Designing a nanobody against region 4 of sigma-70

This site on sigma-70 region 4 poses a problem of mixed chemistry. Its helices expose leucines and isoleucines among lysines, arginines and acidic residues. A binder has to cover the greasy surface while giving nearby charges either a partner or continued access to water.

The target sequence is: MTSKEYLNQAYRLDKRIKADLEDVENLRALASSVSSPRFDIERVQTSRNHEASFVRSLTKIMDLEAKINDELTLLISLKEQMLEMISELENMDEQMVLRYRYLKNMTWEEIGRELHAGKTTIIRWHEKAIKNAVLPENPIWL

The starting binder, a nanobody (VHH), is: QVQLVESGGGLVQAGGSLRLSCAASGSISDFSYMGWYRQAPGKQRELVAAILDNGNIVYADSVKGRFTLSRDNAKNTVYLQMNSLKPEDTAVYYCNVSSYGSYWGQGTQVTVSS

Structure prediction before any mutation:
């Protein structure tokens, strides 16, 4: 695994967490829709069937929320380890490019504005930063 | 550089309430997440509640319905309202802010007596 692959894990996990949170919102909205007065009027289902469906929805939501808690805790640990790795770089421009890119998920253009440098310069600093970065001894893998 | 100042901890009877505050100083305008962790003696630090940059809030299962996380963007402050406190909630509570770095407060003790 390369330093770039290791650093990209934080972006992937952040996206996973946000997607899982959206799934929880959708499941809660669906559960509310099923138990609405319209459901009671238009369905021949027993209250036992409705109750069982509601319980299954709540169980899935609870499982997903537990997964999200674990994912966020892991993301925080990963970012702390990434920061230790980045802080070992001697060149401050290289450090800041990696921080903005991989801890803040900024685009090259946004990083250029923050560091007062052109996109080509930012990409060159990034290439040097990746070459100079040393993976931690026990890297967190997703 | 960001510095975090936590306040609001203390001793409270079971069933009581406390409000924790975490004020961030420095030039932190964008964050990936802000929130609270806690650590009881002999246990690992665990998530309590966090707010992400998209506004979504995550709570630990053990505190849902009892704790409420909120933020005052104008003051760069996050609050944790803790209601219906239990002896199990006894821990040191740490504020965490993640941005282009990771920042932790010094911790504030919360003790809930039975």
């Amino acid at each position: 695994m390369t330093s770039k692959e290791y650093l990209n894990q934080a972006y992937r996990l952040d996206k996973r967490i946000k997607a899982d949170l959206e799934d929880v919102e959708n499941l809660r909205a669906l559960a509310s829709s099923v138990s609405s007065p319209r459901f009671d009027i238009e369905r021949v289902q027993t209250s036992r069937n409705h109750e069982a469906s509601f319980v299954r929805s709540l169980t899935k939501i609870m499982d997903l929320e537990a997964k999200i808690n674990d994912e966020l805790t892991l993301l925080i640990s990963l970012k702390e380890q990434m920061l230790e790795m980045i802080s070992e770089l001697e060149n401050m421009d290289e450090q800041m490019v990696l921080r903005y890119r991989y801890l803040k998920n900024m685009t090259w253009e946004e990083i250029g504005r923050e560091l007062h440098a052109g996109k080509t310069t930012i990409i060159r600093w990034h290439e040097k930063a990746i070459k100079n970065a040393v993976l931690p001894e026990n890297p967190i893998w997703l | 550089q960001v510095q975090l100042v936590e306040s609001g901890g203390g001793l409270v009877q079971a069933g009581g309430s406390l409000r924790l505050s975490c004020a961030a100083s420095g030039s932190i305008s964008d964050f990936s997440y802000m929130g609270w962790y806690r650590q009881a003696p002999g246990k690992q630090r665990e998530l309590v509640a966090a707010i992400l940059d998209n506004g979504n809030i995550v709570y630990a299962d053990s505190v849902k319905g009892r704790f409420t996380l909120s933020r005052d963007n104008a003051k760069n402050t996050v609050y944790l309202q803790m209601n219906s406190l239990k002896p199990e909630d006894t821990a040191v509570y740490y504020c965490n802010v993640s941005s282009y770095g990771s920042y932790w407060g010094q911790g504030t003790q919360v003790t809930v007596s039975s």

Every structure and effect described here comes from a computed assessment of the interface, not from measurement. Residues are numbered sequentially along each chain, without an antibody numbering scheme. Each mutant is built on and compared with the incumbent, the best design so far, and its swaps carry forward only if it takes over that role.

The first mutant combines D53S and V58T in the binder's CDR2 loop. D53 forms a salt bridge with target K18, and V58 rests against target L21 and I68. The predicted effect is strongly negative. The mutant cannot be placed reliably on the target, so its contacts are unknown. Removing a charge partner or putting a hydroxyl against hydrocarbon could each be costly, but the pair does not separate them.

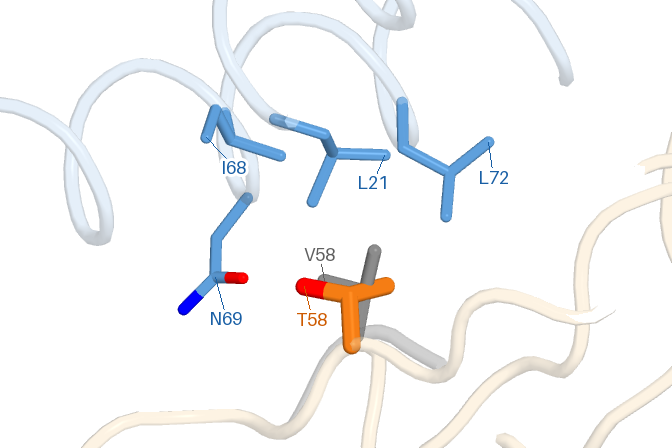
V58T is laid onto the earlier design's pose, with the old side chain gray, the new one orange, and target L21, I68, N69 and L72 blue. Throughout, dashed lines are the polar contacts of just the one model drawn; the text follows the consensus of the predictions, so the two can differ.

N56D changes a CDR2 asparagine that lies against target L21. The swap is expected to reduce affinity sharply. No dependable binding arrangement emerges. Because aspartate is almost the same shape as asparagine, the likely problem is the new charge beside a leucine.

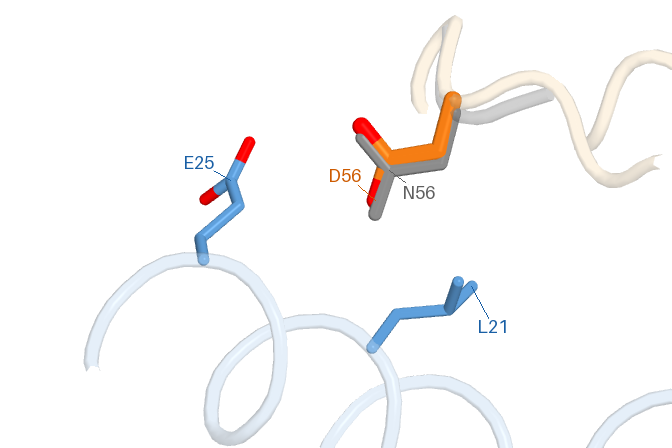
N56D is laid onto the earlier design's pose near target L21 and E25.

In CDR3, S99A removes the hydroxyl from a serine that only grazes target L103 and K104. This mutant underperforms in silico. Alanine grazes the same residues, but binder D30 loses its salt bridge with target K104. The hydroxyl may help set the loop's shape, although the local contacts do not show how.

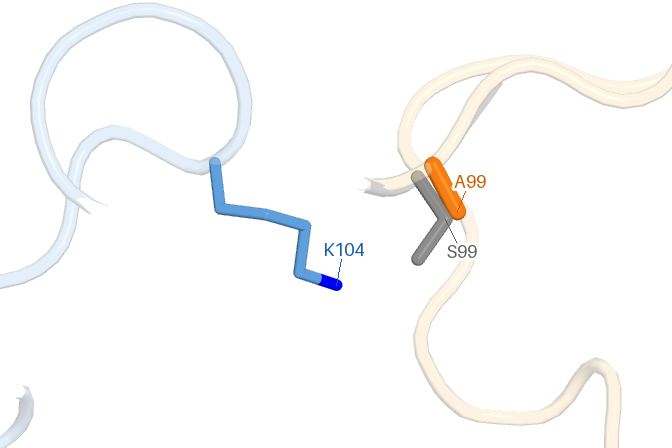
S99A is shown with target K104.

Y100W enlarges the neighboring binder tyrosine, which contacts target R99, Y100 and K104 and hydrogen-bonds to R99 through its backbone. The swap is predicted to impair binding. The resulting placement is uncertain, perhaps because the broad, rigid indole fits this spot poorly.

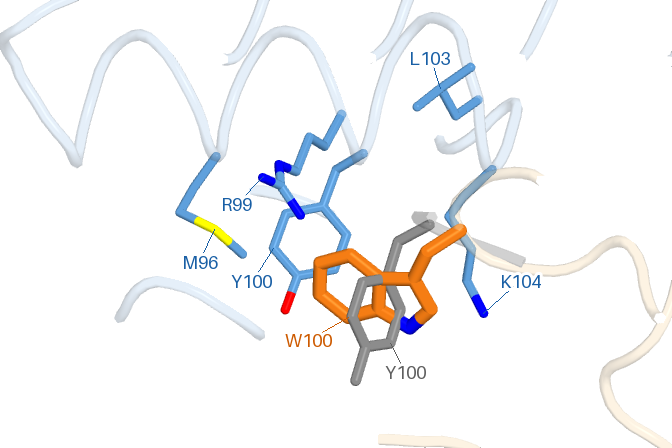
Binder Y100W is shown among target M96, R99, Y100, L103 and K104.

S99I puts a branched hydrocarbon in place of the serine that skims target L103 and K104. A large loss of affinity is predicted, and the binder has no well-defined position. Taken with the alanine result, this suggests that the loop prefers a small polar residue here and tolerates added bulk especially badly.

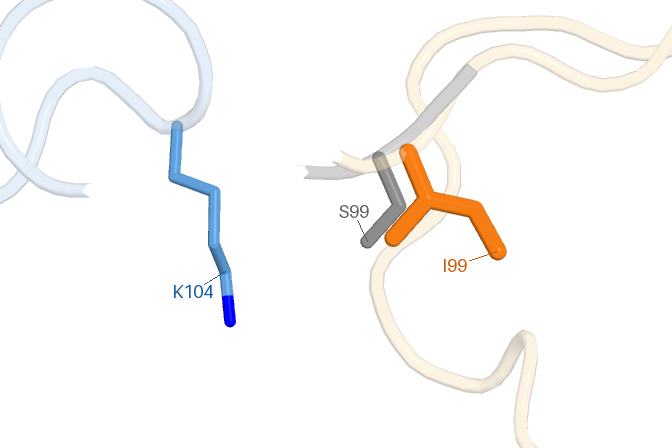
S99I is shown with target K104.

The next mutant pairs Y33F in CDR1 with Y100M in CDR3. Binder Y33 lies on target L72, L75 and I76, while binder Y100 meets target R99, Y100 and K104. The pair outperforms the starting design in silico and becomes the incumbent.

The binder shifts on the target. F33 now covers target I76, K79 and E80, and M100 lies against target M96, R99 and Y100, keeping the backbone bond to R99. Binder Y37 trades its contact with target I76 for a hydrogen bond to E80. Binder L52 reaches target L72 and L75, while binder L47 leaves target N69 and L72. A less polar ring and a flexible methionine may allow a better seating, but neither swap can be credited alone.

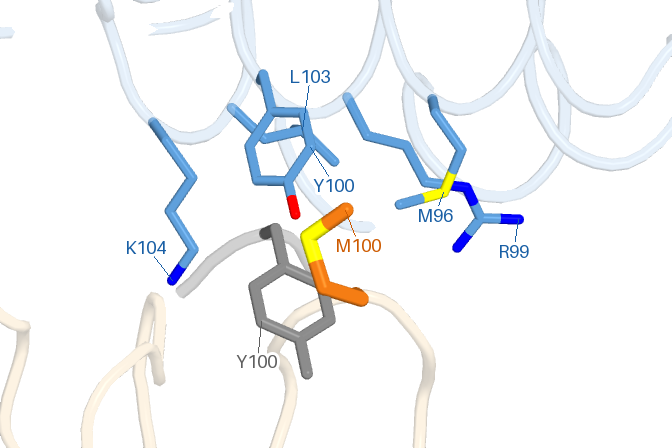
Binder Y100M is shown among target M96, R99, Y100, L103 and K104.

Y59W alters a CDR2 residue whose backbone hydrogen-bonds to target N69. The predicted effect is negative. Tryptophan only brushes N69, and the bond between binder Y37 and target E80 also disappears. A bulkier side chain plausibly displaces the backbone, so even a backbone contact can depend on residue identity.

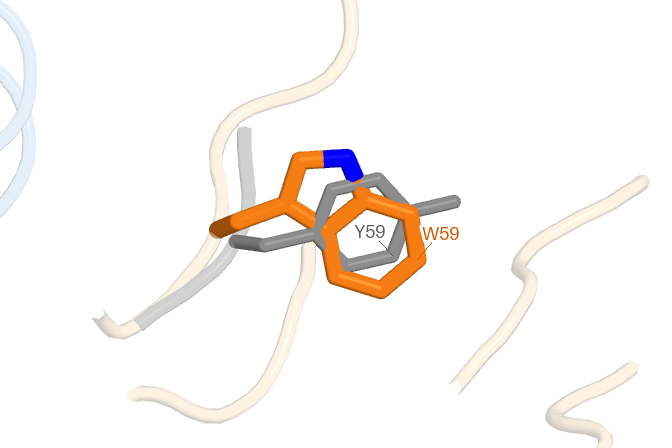
Y59W is shown with the old binder laid onto the new pose and no target residue close enough to draw.

N96K replaces an asparagine at the base of CDR3 that has no consistent contact with the target. It is expected to enhance affinity, and the incumbent now carries it alongside Y33F and Y100M. K96 forms a salt bridge with target E80. Elsewhere, binder D53 gains a salt bridge with target K104, while binder L52 loses touch with target L72. Lysine probably helps by having the length and charge to engage an acid that asparagine left alone.

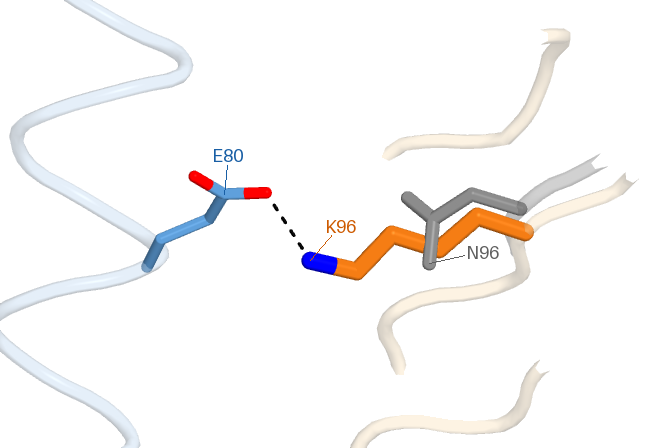
N96K is shown with target E80.

S32R and G101F come together. Binder S32 makes only glancing contact with target K79 and L103, as G101 does with target L83 and R99. The combination is predicted to impair binding. R32 leans on L103 and hydrogen-bonds to its backbone, and F101 settles against R99, but the arginine also brings positive charge close to K79. Among other rearrangements, binder F31 loses its backbone bond to target K104, and binder D53 loses a salt bridge with target K79. Repulsion may outweigh the added contacts, though losing glycine's flexibility could also matter.

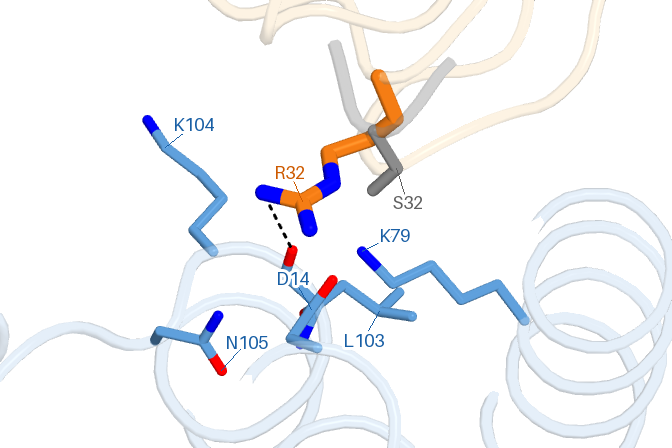
S32R is shown with target D14, K79, L103, K104 and N105.

F33N substitutes a small amide for the ring that sits on target I76 and E80. This mutant falls far behind the incumbent in silico. N33 keeps only the I76 contact. Binder F31 finds new packing but loses its bond to target K104, the salt bridge from binder D53 to that lysine breaks, and binder M100 leaves target M96. The ring appears both to cover the helix and to position the surrounding loops.

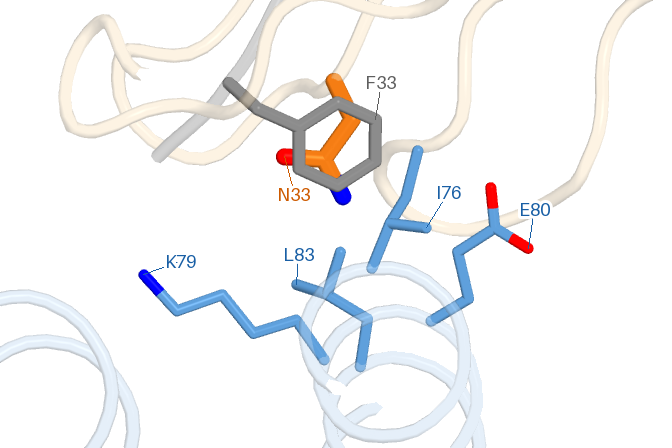
F33N is shown with target I76, K79, E80 and L83.

S102V changes a CDR3 serine at the fringe of target L83. Affinity is expected to drop. Valine makes no firmer contact with L83, although binder L52 regains target L72. These contacts do not explain the loss.

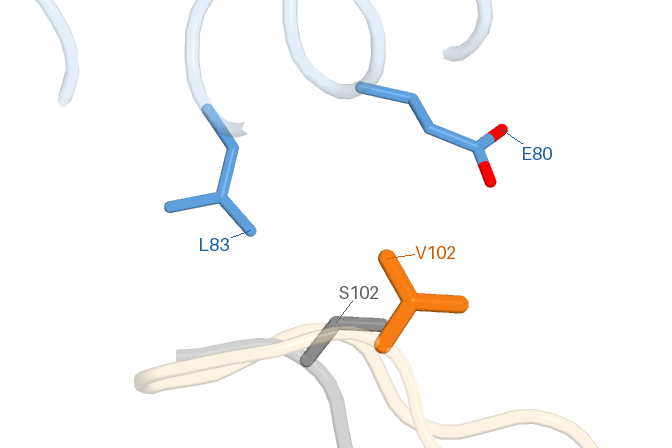
S102V is shown with target E80 and L83.

Another mutant joins F31V to S102G. The backbone of binder F31 hydrogen-bonds to target K104, and S102 lightly touches target L83. Their predicted effect is negative. V31 loses the bond, G102 remains marginal to L83, and binder L52 again picks up target L72. Valine's branching close to the backbone may reshape CDR1, but a contribution from the glycine cannot be excluded.

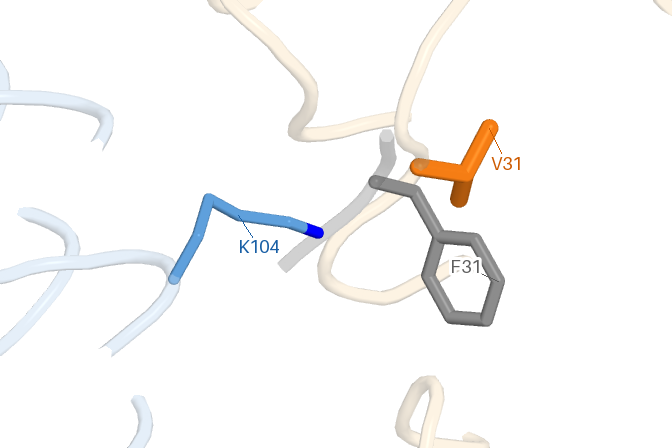
F31V is shown with target K104.

L52F changes a CDR2 leucine that rests on target L75 and I76. The swap is predicted to improve binding, making this mutant the incumbent. F52 spans target L72, L75 and I76 together. Binder D53 loses its salt bridge with target K79, and binder N54 its hydrogen bond to target D14. Fuller coverage of the hydrophobic patch seems to be worth more than those polar links.

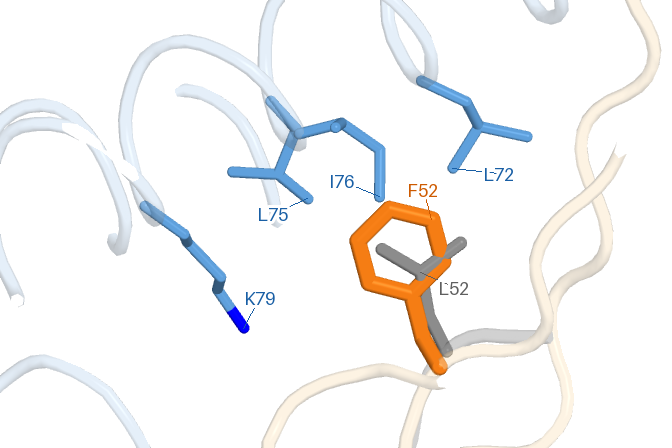
L52F is shown with target L72, L75, I76 and K79.

D53E lengthens the binder acid that now lies against target K104 and forms a salt bridge with it. The mutant underperforms in silico. Despite keeping the charge, E53 makes no lasting contact with the target. The extra methylene probably carries the carboxylate out of position.

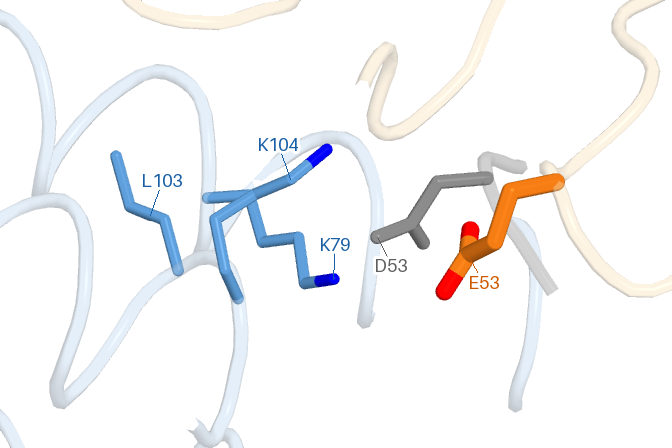
D53E is shown with target K79, L103 and K104.

F31E puts an acid in place of the phenylalanine whose backbone bonds to target K104. It is expected to reduce affinity. E31 finds no stable partner, and binder D53 stops packing against K104, although binder M100 gains contact with target Y100. Like the valine mutant, this suggests that phenylalanine supports the loop shape needed for the backbone bond.

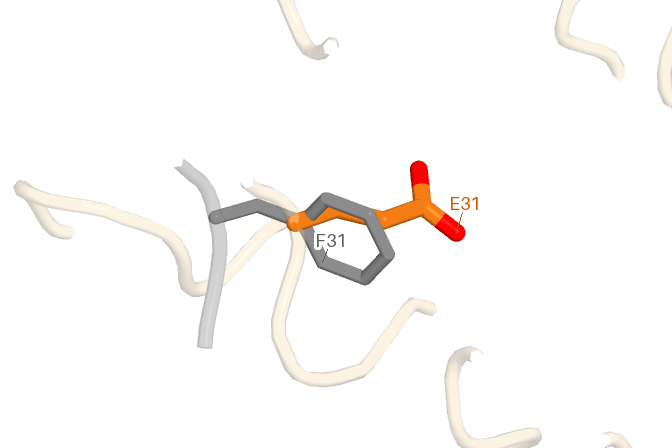
F31E is shown with no target residue close enough to draw.

D53N neutralizes the aspartate paired with target K104 while preserving its size. The predicted effect is negative. N53 merely brushes K104, and binder F31 loses its bond to that lysine. Shape alone is apparently insufficient without the charge.

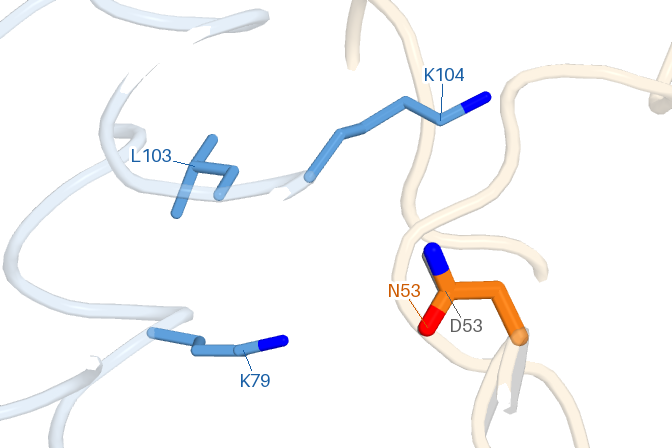
D53N is shown with target K79, L103 and K104.

S32K replaces a serine that, in this incumbent, hydrogen-bonds to target K79. The swap is predicted to impair binding severely. K32 sits near the like charge of K79, and binder F31 and D53 both lose their holds on target K104. Arginine produced the same charge clash, and this single swap strengthens the inference that a cation is unwelcome here.

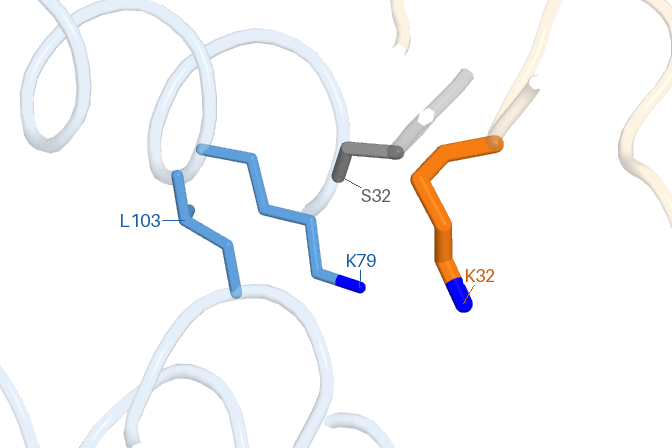
S32K is shown with target K79 and L103.

D53Q changes both the length and the charge of the residue that pairs with target K104. Computed binding weakens. Q53 has no persistent contact, and binder F31 loses its backbone bond to K104. New contacts from binder D30 to target K104 and from binder M100 to target Y100 evidently do not compensate. Every replacement tried at position 53 is consistent with a preference for a short acid.

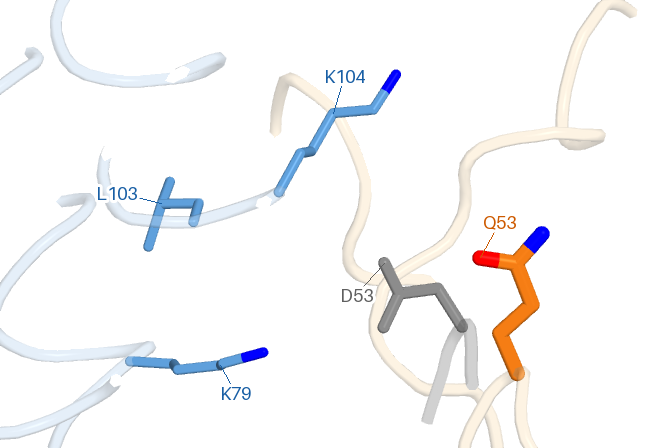
D53Q is shown with target K79, L103 and K104.

The best design overall is the incumbent carrying Y33F, L52F, N96K and Y100M. It far outperforms the starting design in silico, and its interface is predicted with confidence.

Its sequence is: QVQLVESGGGLVQAGGSLRLSCAASGSISDFSFMGWYRQAPGKQRELVAAIFDNGNIVYADSVKGRFTLSRDNAKNTVYLQMNSLKPEDTAVYYCKVSSMGSYWGQGTQVTVSS

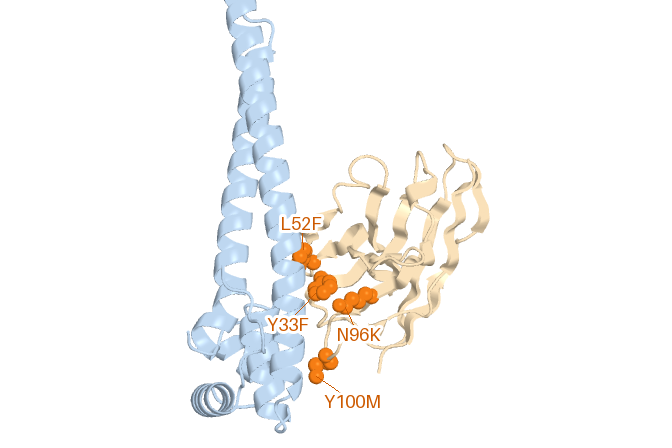
The whole final complex is shown with the target pale blue, the binder pale orange, and side chains that differ from the start as orange spheres.

For this target, the predictions favor a hydrophobic center bordered by well-placed charges. Phenylalanines at binder positions 33 and 52 cover the helix face running from target L72 through L75 and I76 to K79 and E80. Methionine at binder position 100 lies against target M96 and R99, though its benefit is seen only together with Y33F. At the border, binder position 96 favors a long cation to meet target E80, which also bonds to binder Y37. Binder position 53 favors aspartate, for both its length and its charge, opposite target K104.

The predictions also favor keeping binder F31, Y59 and S99, whose backbones bond to target K104, N69 and R99 respectively, and a small neutral S32 beside target K79. Binder N56 and V58, both ending up against target L72, are best left alone on this evidence, as is S102. The changes to avoid in the binder are positive charge at 32, acids at 31 or 56, a small polar residue at 33, hydrophobic replacements at 99 or 102, and tryptophan at 59 or 100.